Side-chain substitutions in an antibody Fv against a gamma carbonic anhydrase family protein

The site on this gamma carbonic anhydrase family protein posed a problem of mixed chemistry. Its loops carried glutamates beside a methionine and a tyrosine, while a helical stretch displayed a leucine among lysines, an aspartate and an asparagine. A binder had to cover the nonpolar groups while accommodating charged neighbors that are costly to remove from water. All structures and binding effects described here were computed, and none was measured.

Target sequence: MVQSENIYKFHESIPKLGEDVFLAPGSKIIGDVFIGSNSSIWYNCVLRGDVNFIRVGSNTNIQDGTVVHVSSNGFSATGGGGAPTQIGDNVTIGHNATIHACTINNYSLIGMGAIVLDGAVINEMSFIAAGALVTPKTIVKEEELWAGNPAKYIRKINDKEKKLLLNTPQIYSNLRKQFLKK

Starting Fv sequences: VH: EVQLLESGGGLVQPGGSLRLSCAASGFTFGNYLMSWVRQAPGKGLEWVSSILLDDTFIYYADSVKGRFTISRDNSKNTLYLQMNSLRAEDTAVYYCARLYYVTLDDGDNEDVWGQGTTVTVSS VL: QAVLTQPASLSASPGASASLTCTLRSGINVGDASIYWYQQKPGSPPQYLLRYQSDSEKQQGSGVPSRFSGSKDASANAGILLISGLQSEDEADYYCMIHESFRGVFGGGTKLTVL

A model of the two together, with the target as the first chain:
Amino acid sequence: MVQSENIYKFHESIPKLGEDVFLAPGSKIIGDVFIGSNSSIWYNCVLRGDVNFIRVGSNTNIQDGTVVHVSSNGFSATGGGGAPTQIGDNVTIGHNATIHACTINNYSLIGMGAIVLDGAVINEMSFIAAGALVTPKTIVKEEELWAGNPAKYIRKINDKEKKLLLNTPQIYSNLRKQFLKK
Amino acid sequence: EVQLLESGGGLVQPGGSLRLSCAASGFTFGNYLMSWVRQAPGKGLEWVSSILLDDTFIYYADSVKGRFTISRDNSKNTLYLQMNSLRAEDTAVYYCARLYYVTLDDGDNEDVWGQGTTVTVSS
Amino acid sequence: QAVLTQPASLSASPGASASLTCTLRSGINVGDASIYWYQQKPGSPPQYLLRYQSDSEKQQGSGVPSRFSGSKDASANAGILLISGLQSEDEADYYCMIHESFRGVFGGGTKLTVL
């Protein structure tokens, strides 16, 4: 059932948005989803909180074509329990990523085309390279750079990467304001 | 040119409260991580708390968690430390510090220390 | 186990070199850490000396003489502050620091005596 072009009810759950959230045309937000203030969900993203919940913090940007889903109780790569997807504040998720039943903590960057699977935990200020496959239950520690398929620890992030992780949420926060003015 | 000036120290009884302030000048305050570091008499430096650019990213030492609250007002270039439920072991010189970790600014990544403000917790 | 371990004291002669160590606990690889160094004289606040991650990623504090330099000893899992050409004014307490998950962590300090 469709209430608007972006927001879809599932059973008794309707997505809830904080203040000044931007939902680009073609994005679809379904069911038990909360998105914090000043966050932006870009073109053709799908966030589907049907068999578990999705929580997205504030000042987070989820870029074009990214799919966010969850796992149900009974069938999960984590060994049988369902897992929600929890995304923190000031997170950047690049284009066409797949985010499934995992936890992504504040100020992390998920590179375009990366895949993050059930039970993975991406800790604060971590950098997942473009196209990386973060396998189930993988723990990425704070300030680590991970890359490859399967993703492996490469090194701690350097000063330029730290600046990128801090700056990108601000860039997208300002950019979404321009789109909202229209 | 970069300056940090602490204030608000004093004598307080155990269980009391005190609020420290740090006035910053000479740099774009809102672009930097800011910290409080203390030094008990005759002892070494102990990190107390840090706050990144805004109030959503805050860290405390275990010894002060739940009792101290760091905050900042970027419009006033001021860092704060609210200290509640004070104990004798909180007696120290408290330094405001810009401990470089990351900044949105180009070029100025040098650490800077204030002169310190003394907190004495005694009955 | 302390996160950073520094010897409590070190003595060296004027004109000699002093090598001050900052050993990280097991579980933290010194190659991954940026090591900060501070000098503190009695009655004064700490003064920033330098930080060292690698030869290509380091910084000397403003006004800090080039005889102060940073390095690492990977086999000992330690950061090193080297002070060459020791002068009497180098007698001070020296602290190392790292950021561990945005937490600042200081070593216990080394009292350097110049005899």
């Amino acid at each position: 059932m469709v209430q608007s072009e972006n927001i879809y009810k599932f059973h008794e759950s309707i997505p809830k948005l904080g203040e000044d959230v931007f939902l680009a045309p073609g994005s679809k937000i379904i069911g038990d989803v909360f998105i914090g203030s000043n966050s932006s969900i870009w073109y053709n993203c799908v966030l589907r909180g049907d068999v578990n919940f999705i929580r997205v913090g504030s000042n987070t940007n989820i870029q074009d074509g990214t799919v966010v889903h969850v796992s149900s109780n009974g069938f999960s790569a984590t060994g049988g329990g369902g897992a929600p997807t929890q995304i923190g504040d000031n997170v950047t998720i690049g284009h066409n990523a797949t985010i499934h039943a995992c936890t992504i903590n504040n100020y992390s960057l998920i590179g375009m085309g990366a895949i993050v699977l059930d039970g993975a935990v991406i800790n604060e200020m971590s950098f997942i390279a473009a196209g990386a496959l973060v396998t189930p239950k993988t723990i990425v520690k704070e300030e680590e750079l991970w890359a490859g398929n399967p993703a492996k620890y490469i090194r701690k992030i350097n000063d330029k990467e730290k600046k990128l992780l801090l700056n990108t949420p601000q860039i997208y926060s300002n950019l979404r304001k321009q789109f909202l003015k229209k | 040119e970069v300056q940090l000036l602490e204030s608000g120290g004093g004598l307080v009884q155990p269980g009391g409260s005190l609020r420290l302030s740090c006035a910053a000048s000479g740099f774009t305050f809102g672009n930097y991580l800011m910290s409080w570091v203390r030094q008990a008499p005759g002892k070494g430096l102990e990190w107390v708390s840090s706050i990144l650019l805004d109030d959503t990213f805050i860290y405390y030492a275990d010894s002060v968690k739940g009792r101290f609250t760091i905050s900042r007002d970027n419009s006033k270039n001021t860092l704060y430390l609210q200290m509640n439920s004070l104990r004798a072991e909180d007696t120290a010189v408290y330094y405001c510090a810009r401990l470089y970790y990351v900044t949105l600014d180009d070029g100025d990544n040098e650490d800077v220390w204030g002169q310190g403000t003394t907190v004495t917790v005694s009955s | 186990q302390a996160v950073l371990t520094q010897p409590a004291s070190l003595s060296a002669s004027p004109g000699a070199s002093a090598s001050l160590t900052c050993t990280l606990r097991s579980g933290i690889n010194v190659g991954d850490a940026s090591i900060y160094w501070y000098q503190q004289k009695p009655g004064s606040p700490p003064q920033y000396l330098l930080r060292y991650q690698s030869d290509s990623e380091k910084q000397q504090g403003s006004g800090v003489p080039s005889r102060f330099s940073g390095s690492k000893d990977a086999s000992a899992n330690a950061g090193i502050l080297l002070i060459s050409g020791l002068q009497s004014e180098d007698e001070a307490d020296y602290y190392c620091m790292i950021h561990e998950s945005f937490r600042g962590v200081f070593g216990g300090g080394t009292k350097l005596t110049v005899l």

Binder residues carry the prefix H: for the heavy chain or L: for the light chain, and target residues have no prefix. Numbering is sequential along each chain. Each mutant was compared with its parent, the best design at that point.

(1) H:L104V was assessed, and the verdict was a large predicted loss of binding. In the parent, H:Leu104 of CDR-H3 lay against Leu166 and Asn167 on the target's helical stretch. With valine, the complex could not be modelled with confidence, so no new contacts could be assigned. Valine is nonpolar but shorter than leucine and branched closer to the backbone, which suggested that reach or shape mattered here.

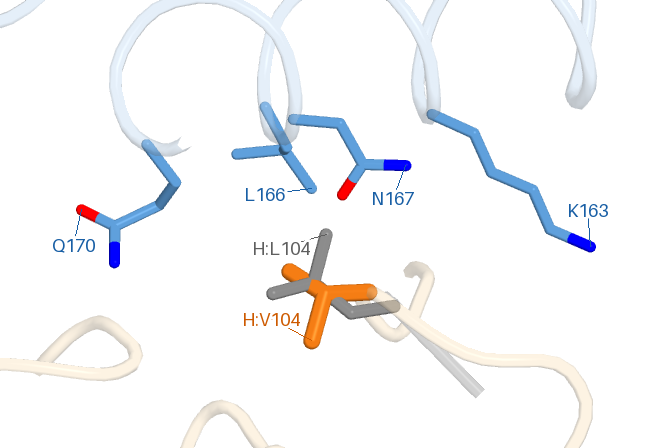
H:L104V near target Lys163, Leu166, Asn167 and Gln170, with the old side chain in gray, the new one in orange and target residues in blue. Dashes in these pictures mark polar contacts in a single prediction; the discussion ignores those that don't recur across predictions.

(2) The H:Y101T mutant was predicted to bind much less strongly than the parent. H:Tyr101, also in CDR-H3, had hydrogen-bonded to Glu143 and rested against both Glu143 and Lys162, linking a target loop to the helical stretch. The mutant had no reliable binding geometry. Threonine retained a hydroxyl group but was probably too short to place it as the tyrosine ring had.

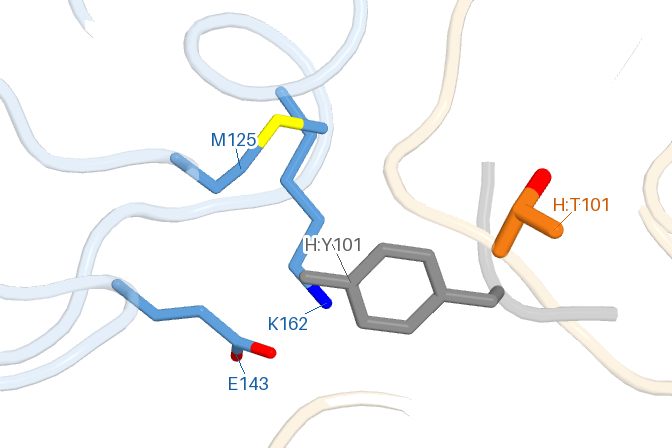
H:Y101T superimposed on the parent's pose, with target Met125, Glu143 and Lys162.

(3) The predicted effect of L:F102D was sharply reduced target engagement. L:Phe102 of CDR-L3 had made nonpolar contact with Met125, whereas the mutant's placement on the target was uncertain. Aspartate removed the ring and would have brought a negative charge near Glu124 and Glu143, making repulsion a plausible contributor.

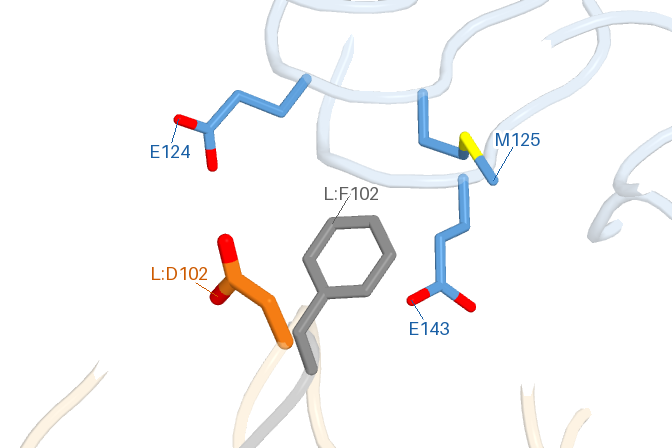
L:F102D superimposed on the parent's pose, with target Glu124, Met125 and Glu143.

(4) For H:L104Q, the computed verdict was a large loss. No dependable model showed what replaced the leucine's contacts with Leu166 and Asn167. Glutamine had enough length, but its flexible chain and polar amide were presumably a poor match for the hydrocarbon surface of Leu166.

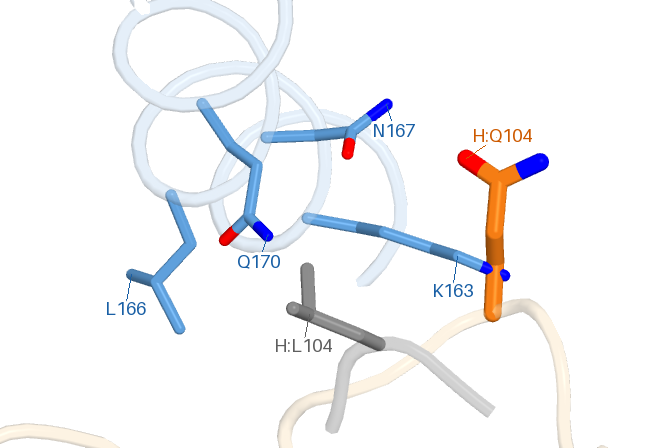
H:L104Q superimposed on the parent's pose, with target Lys163, Leu166, Asn167 and Gln170.

(5) The H:Y101W mutant was expected to bind far more weakly than the parent. Tryptophan kept an aromatic surface but lacked the phenolic hydroxyl suited to Glu143, and its larger ring may have fitted poorly between that residue and Lys162. This remained an inference, since the mutant could not be positioned reliably.

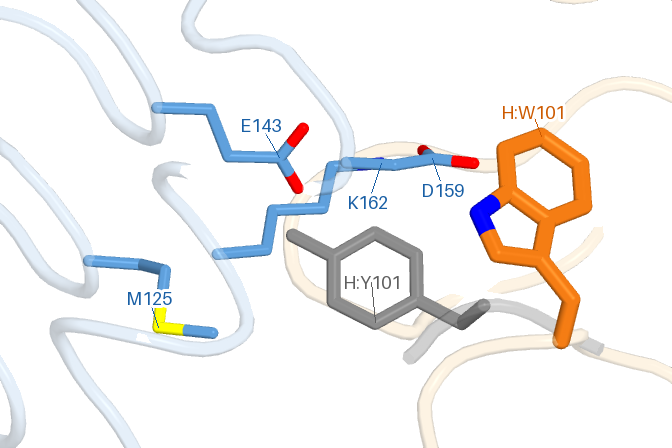
H:Y101W superimposed on the parent's pose, with target Met125, Glu143, Asp159 and Lys162.

(6) With H:L104P, modelled engagement fell far below that of the parent, and no well-defined complex emerged. Proline lacked the projecting side chain that had met Leu166 and Asn167. It also restricts the backbone and removes an amide hydrogen, so it may have altered the shape of CDR-H3.

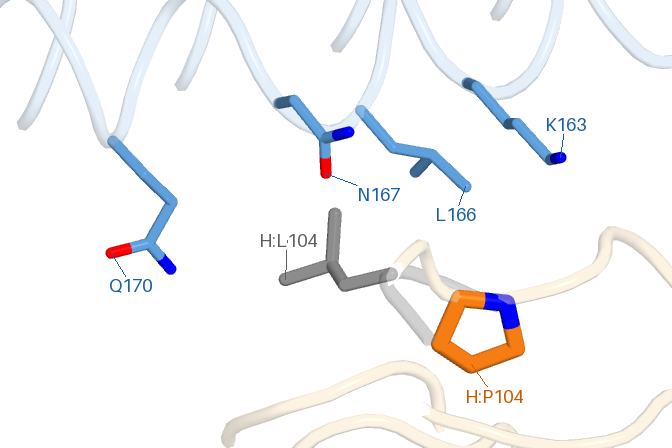
H:L104P with target Lys163, Leu166, Asn167 and Gln170.

(7) Assessment of H:D105N returned a large predicted loss. H:Asp105 of CDR-H3 had only grazed Lys163, and the mutant gave no trustworthy arrangement, so the contacts did not explain the size of the effect. Because asparagine is nearly the same size but neutral, the charge may have helped attract the lysine or hold the binder's loop in shape.

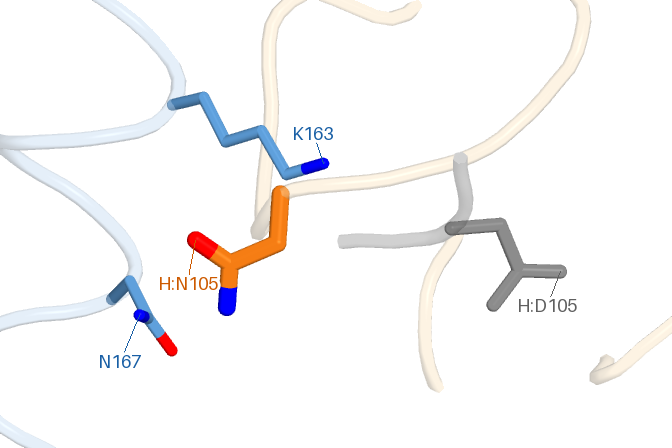
H:D105N superimposed on the parent's pose, with target Lys163 and Asn167.

(8) The L:S101H mutant was predicted to bind much more strongly than the parent. L:Ser101 of CDR-L3 had touched and hydrogen-bonded to Glu142 alone. Histidine formed hydrogen bonds to Glu124 and Glu143 and lay against those residues, Met125 and Glu142. Its larger ring, able to donate hydrogen bonds, apparently suited these acidic loops. Elsewhere, H:Phe57 gained contact with Leu166 and the H:Leu104 backbone gained a hydrogen bond to Asn167, while H:Val102 lost contact with Lys163. The substitution was carried forward.

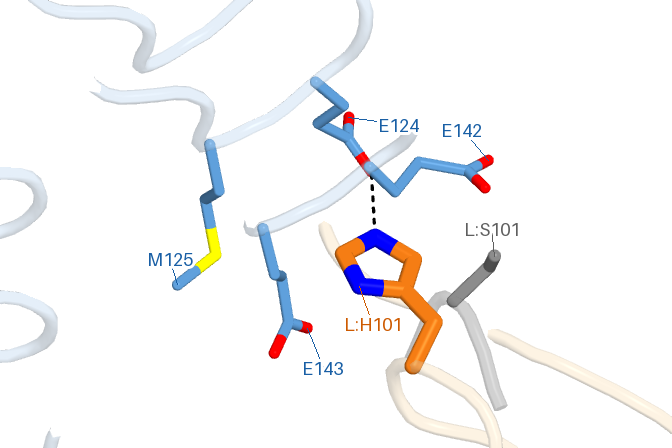
L:S101H with target Glu124, Met125, Glu142 and Glu143.

(9) H:Y101K greatly reduced predicted engagement relative to the new parent. The tyrosine's contacts with Glu143 and Lys162 disappeared, and lysine merely brushed Lys163 without pairing with the glutamate. Neighboring contacts were rearranged: H:Val102 left Lys162 and made a backbone hydrogen bond to Asn167. H:Leu104 lost Leu166 and its own backbone bond to Asn167, resting instead against Lys163 and Asn167. A positive charge seemed unable to replace the ring and hydroxyl.

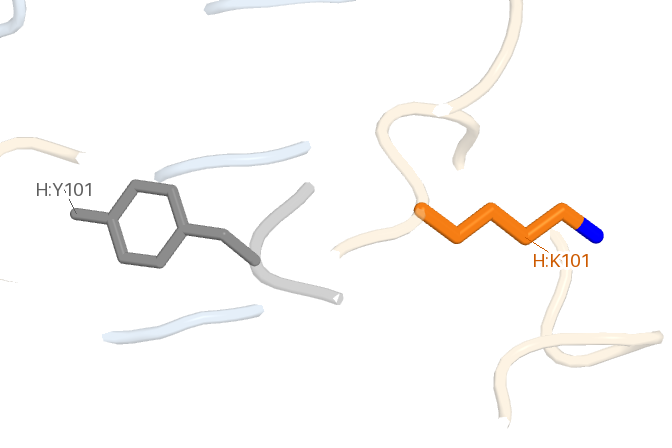
H:Y101K with the parent superimposed on the mutant's pose and no target residue near enough to be drawn.

(10) For H:T56A, the verdict was a predicted gain. This CDR-H2 position made only marginal contact with Tyr107 as either threonine or alanine, so the contacts did not account for the improvement. Removing a branched side chain may have eased the local loop conformation. The substitution joined L:S101H in the parent.

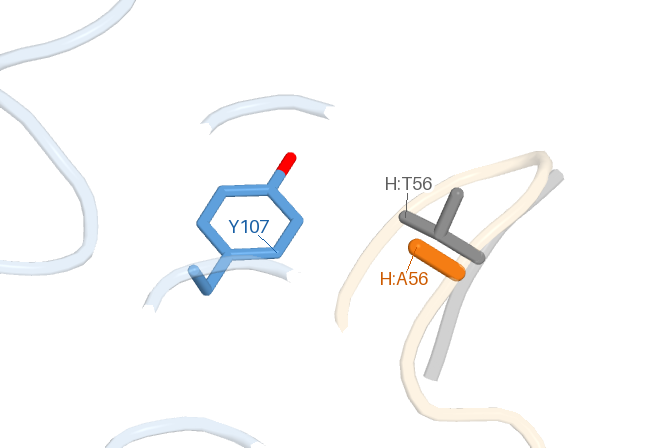
H:T56A with target Tyr107.

(11) H:Y101W, now made alongside L:S101H + H:T56A, was predicted to bind much less strongly than this parent. Tyrosine had contacted Glu143 and Lys162, hydrogen-bonding to the former through its side chain and to the latter through its backbone. Tryptophan only skimmed Asp159 and Lys162, the binder shifted, and the H:Leu104 backbone lost its bond to Asn167. As in mutant 5, an aromatic ring alone appeared insufficient.

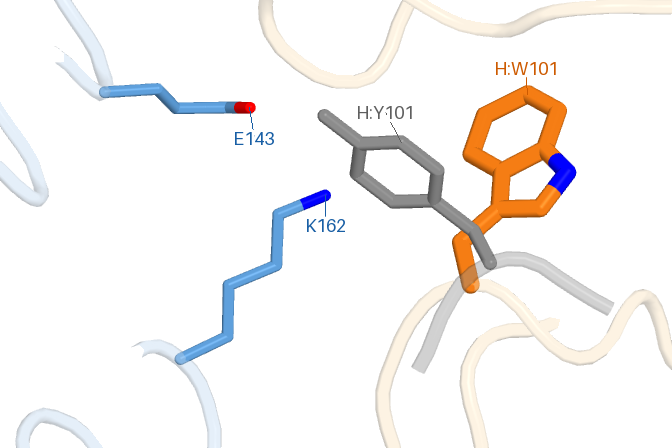
H:Y101W with target Glu143 and Lys162.

(12) H:F57L left computed engagement comparable to that of the parent. H:Phe57 of CDR-H2 had spanned Tyr107, Glu124, Met125 and Leu166, whereas leucine retained only Tyr107. The ring's additional contacts therefore seemed to contribute little, and nonpolar contact with Tyr107 may have sufficed. The parent kept phenylalanine.

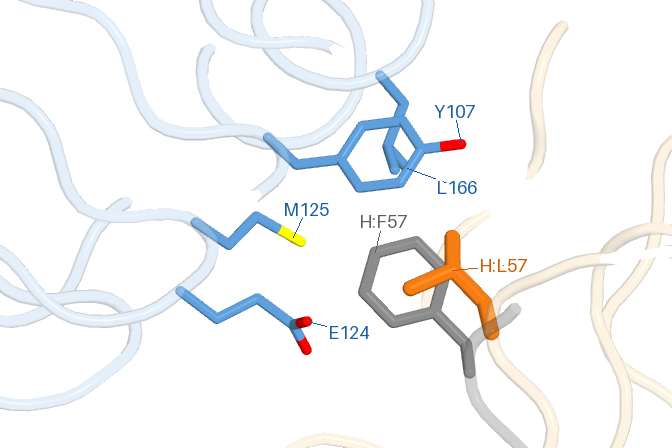
H:F57L with target Tyr107, Glu124, Met125 and Leu166.

(13) Evaluation of H:L104S gave a large predicted loss. Leucine had covered Leu166 and made a backbone hydrogen bond to Asn167, but serine held no persistent contact with the target. The backbone bond from H:Asp105 to Lys163 also disappeared. Together with the valine, glutamine and proline mutants, this suggested that leucine's length and nonpolar shape helped seat CDR-H3 on the helical stretch.

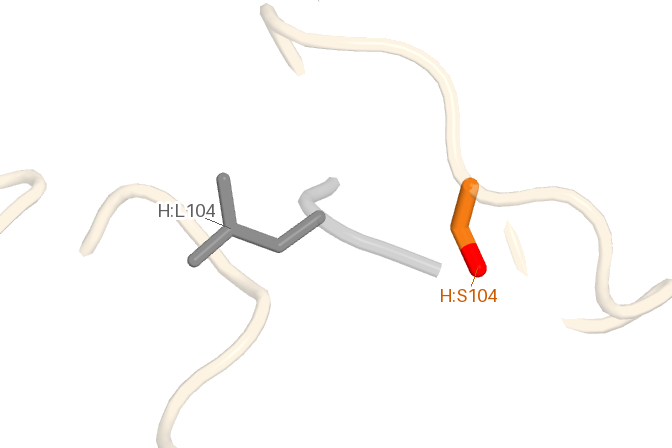
H:L104S with the parent superimposed on the mutant's pose and no target residue near enough to be drawn.

(14) The L:F102R mutant was predicted to bind more strongly than the parent. Phenylalanine's contact with Met125 gave way to salt bridges from arginine to Glu124, Glu142 and Glu143. The adjacent L:His101 lost its hydrogen bond to Glu124 and its packing against Glu124 and Met125, but charge pairing apparently outweighed these losses. The opposite result with aspartate in mutant 3, although obtained in an earlier parent, supported this reading. The substitution was retained.

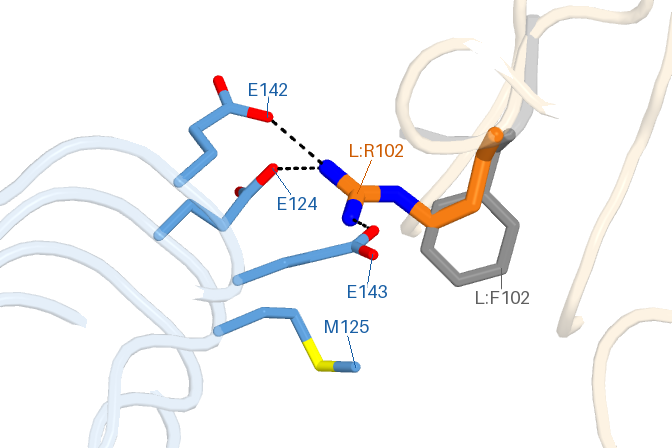
L:F102R with target Glu124, Met125, Glu142 and Glu143.

The best design of the series was H:T56A + L:S101H + L:F102R. It ranked far above the starting Fv in predicted binding, and its interface was modelled with confidence.

Final Fv sequences: VH: EVQLLESGGGLVQPGGSLRLSCAASGFTFGNYLMSWVRQAPGKGLEWVSSILLDDAFIYYADSVKGRFTISRDNSKNTLYLQMNSLRAEDTAVYYCARLYYVTLDDGDNEDVWGQGTTVTVSS VL: QAVLTQPASLSASPGASASLTCTLRSGINVGDASIYWYQQKPGSPPQYLLRYQSDSEKQQGSGVPSRFSGSKDASANAGILLISGLQSEDEADYYCMIHEHRRGVFGGGTKLTVL

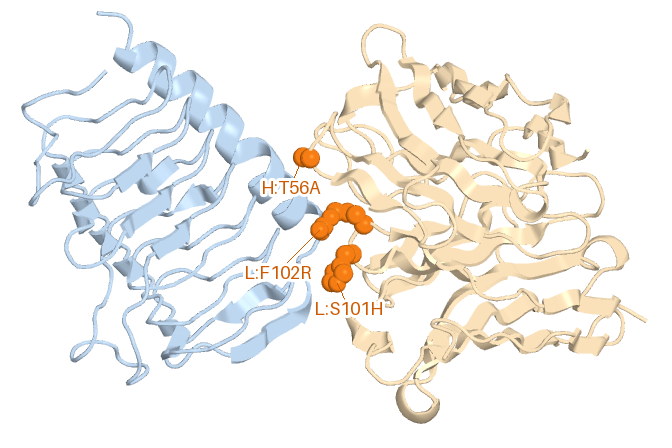
The whole final complex, with the target in pale blue, the binder in pale orange and the side chains that differ from the start as orange spheres.

Overall, the predictions favored different chemistry on each part of the site. Opposite Glu124, Glu142 and Glu143, they favored hydrogen-bond donors and positive charge, supplied by L:His101 and L:Arg102. In CDR-H3 they favored H:Tyr101, whose ring and hydroxyl bridged Glu143 and Lys162, and the nonpolar H:Leu104 against Leu166. Neither tolerated any replacement tried, and H:Asp105 near Lys163 was strongly preferred to asparagine. CDR-H2 was more permissive: the small H:Ala56 was preferred to threonine, and either phenylalanine or leucine served at H:57 against Tyr107.

The final model also placed H:Leu52 on Leu166, H:Leu53 on Tyr107 and H:Val102 along the helical stretch, with hydrogen bonds from H:Tyr100 to Asp159 and from L:Asp32 to Tyr153, but these positions were not varied. The predictions argued against an acidic residue at L:102, a shorter, polar or backbone-constraining residue at H:104, and replacements at H:101 that offered only a hydroxyl, only an aromatic ring or a positive charge.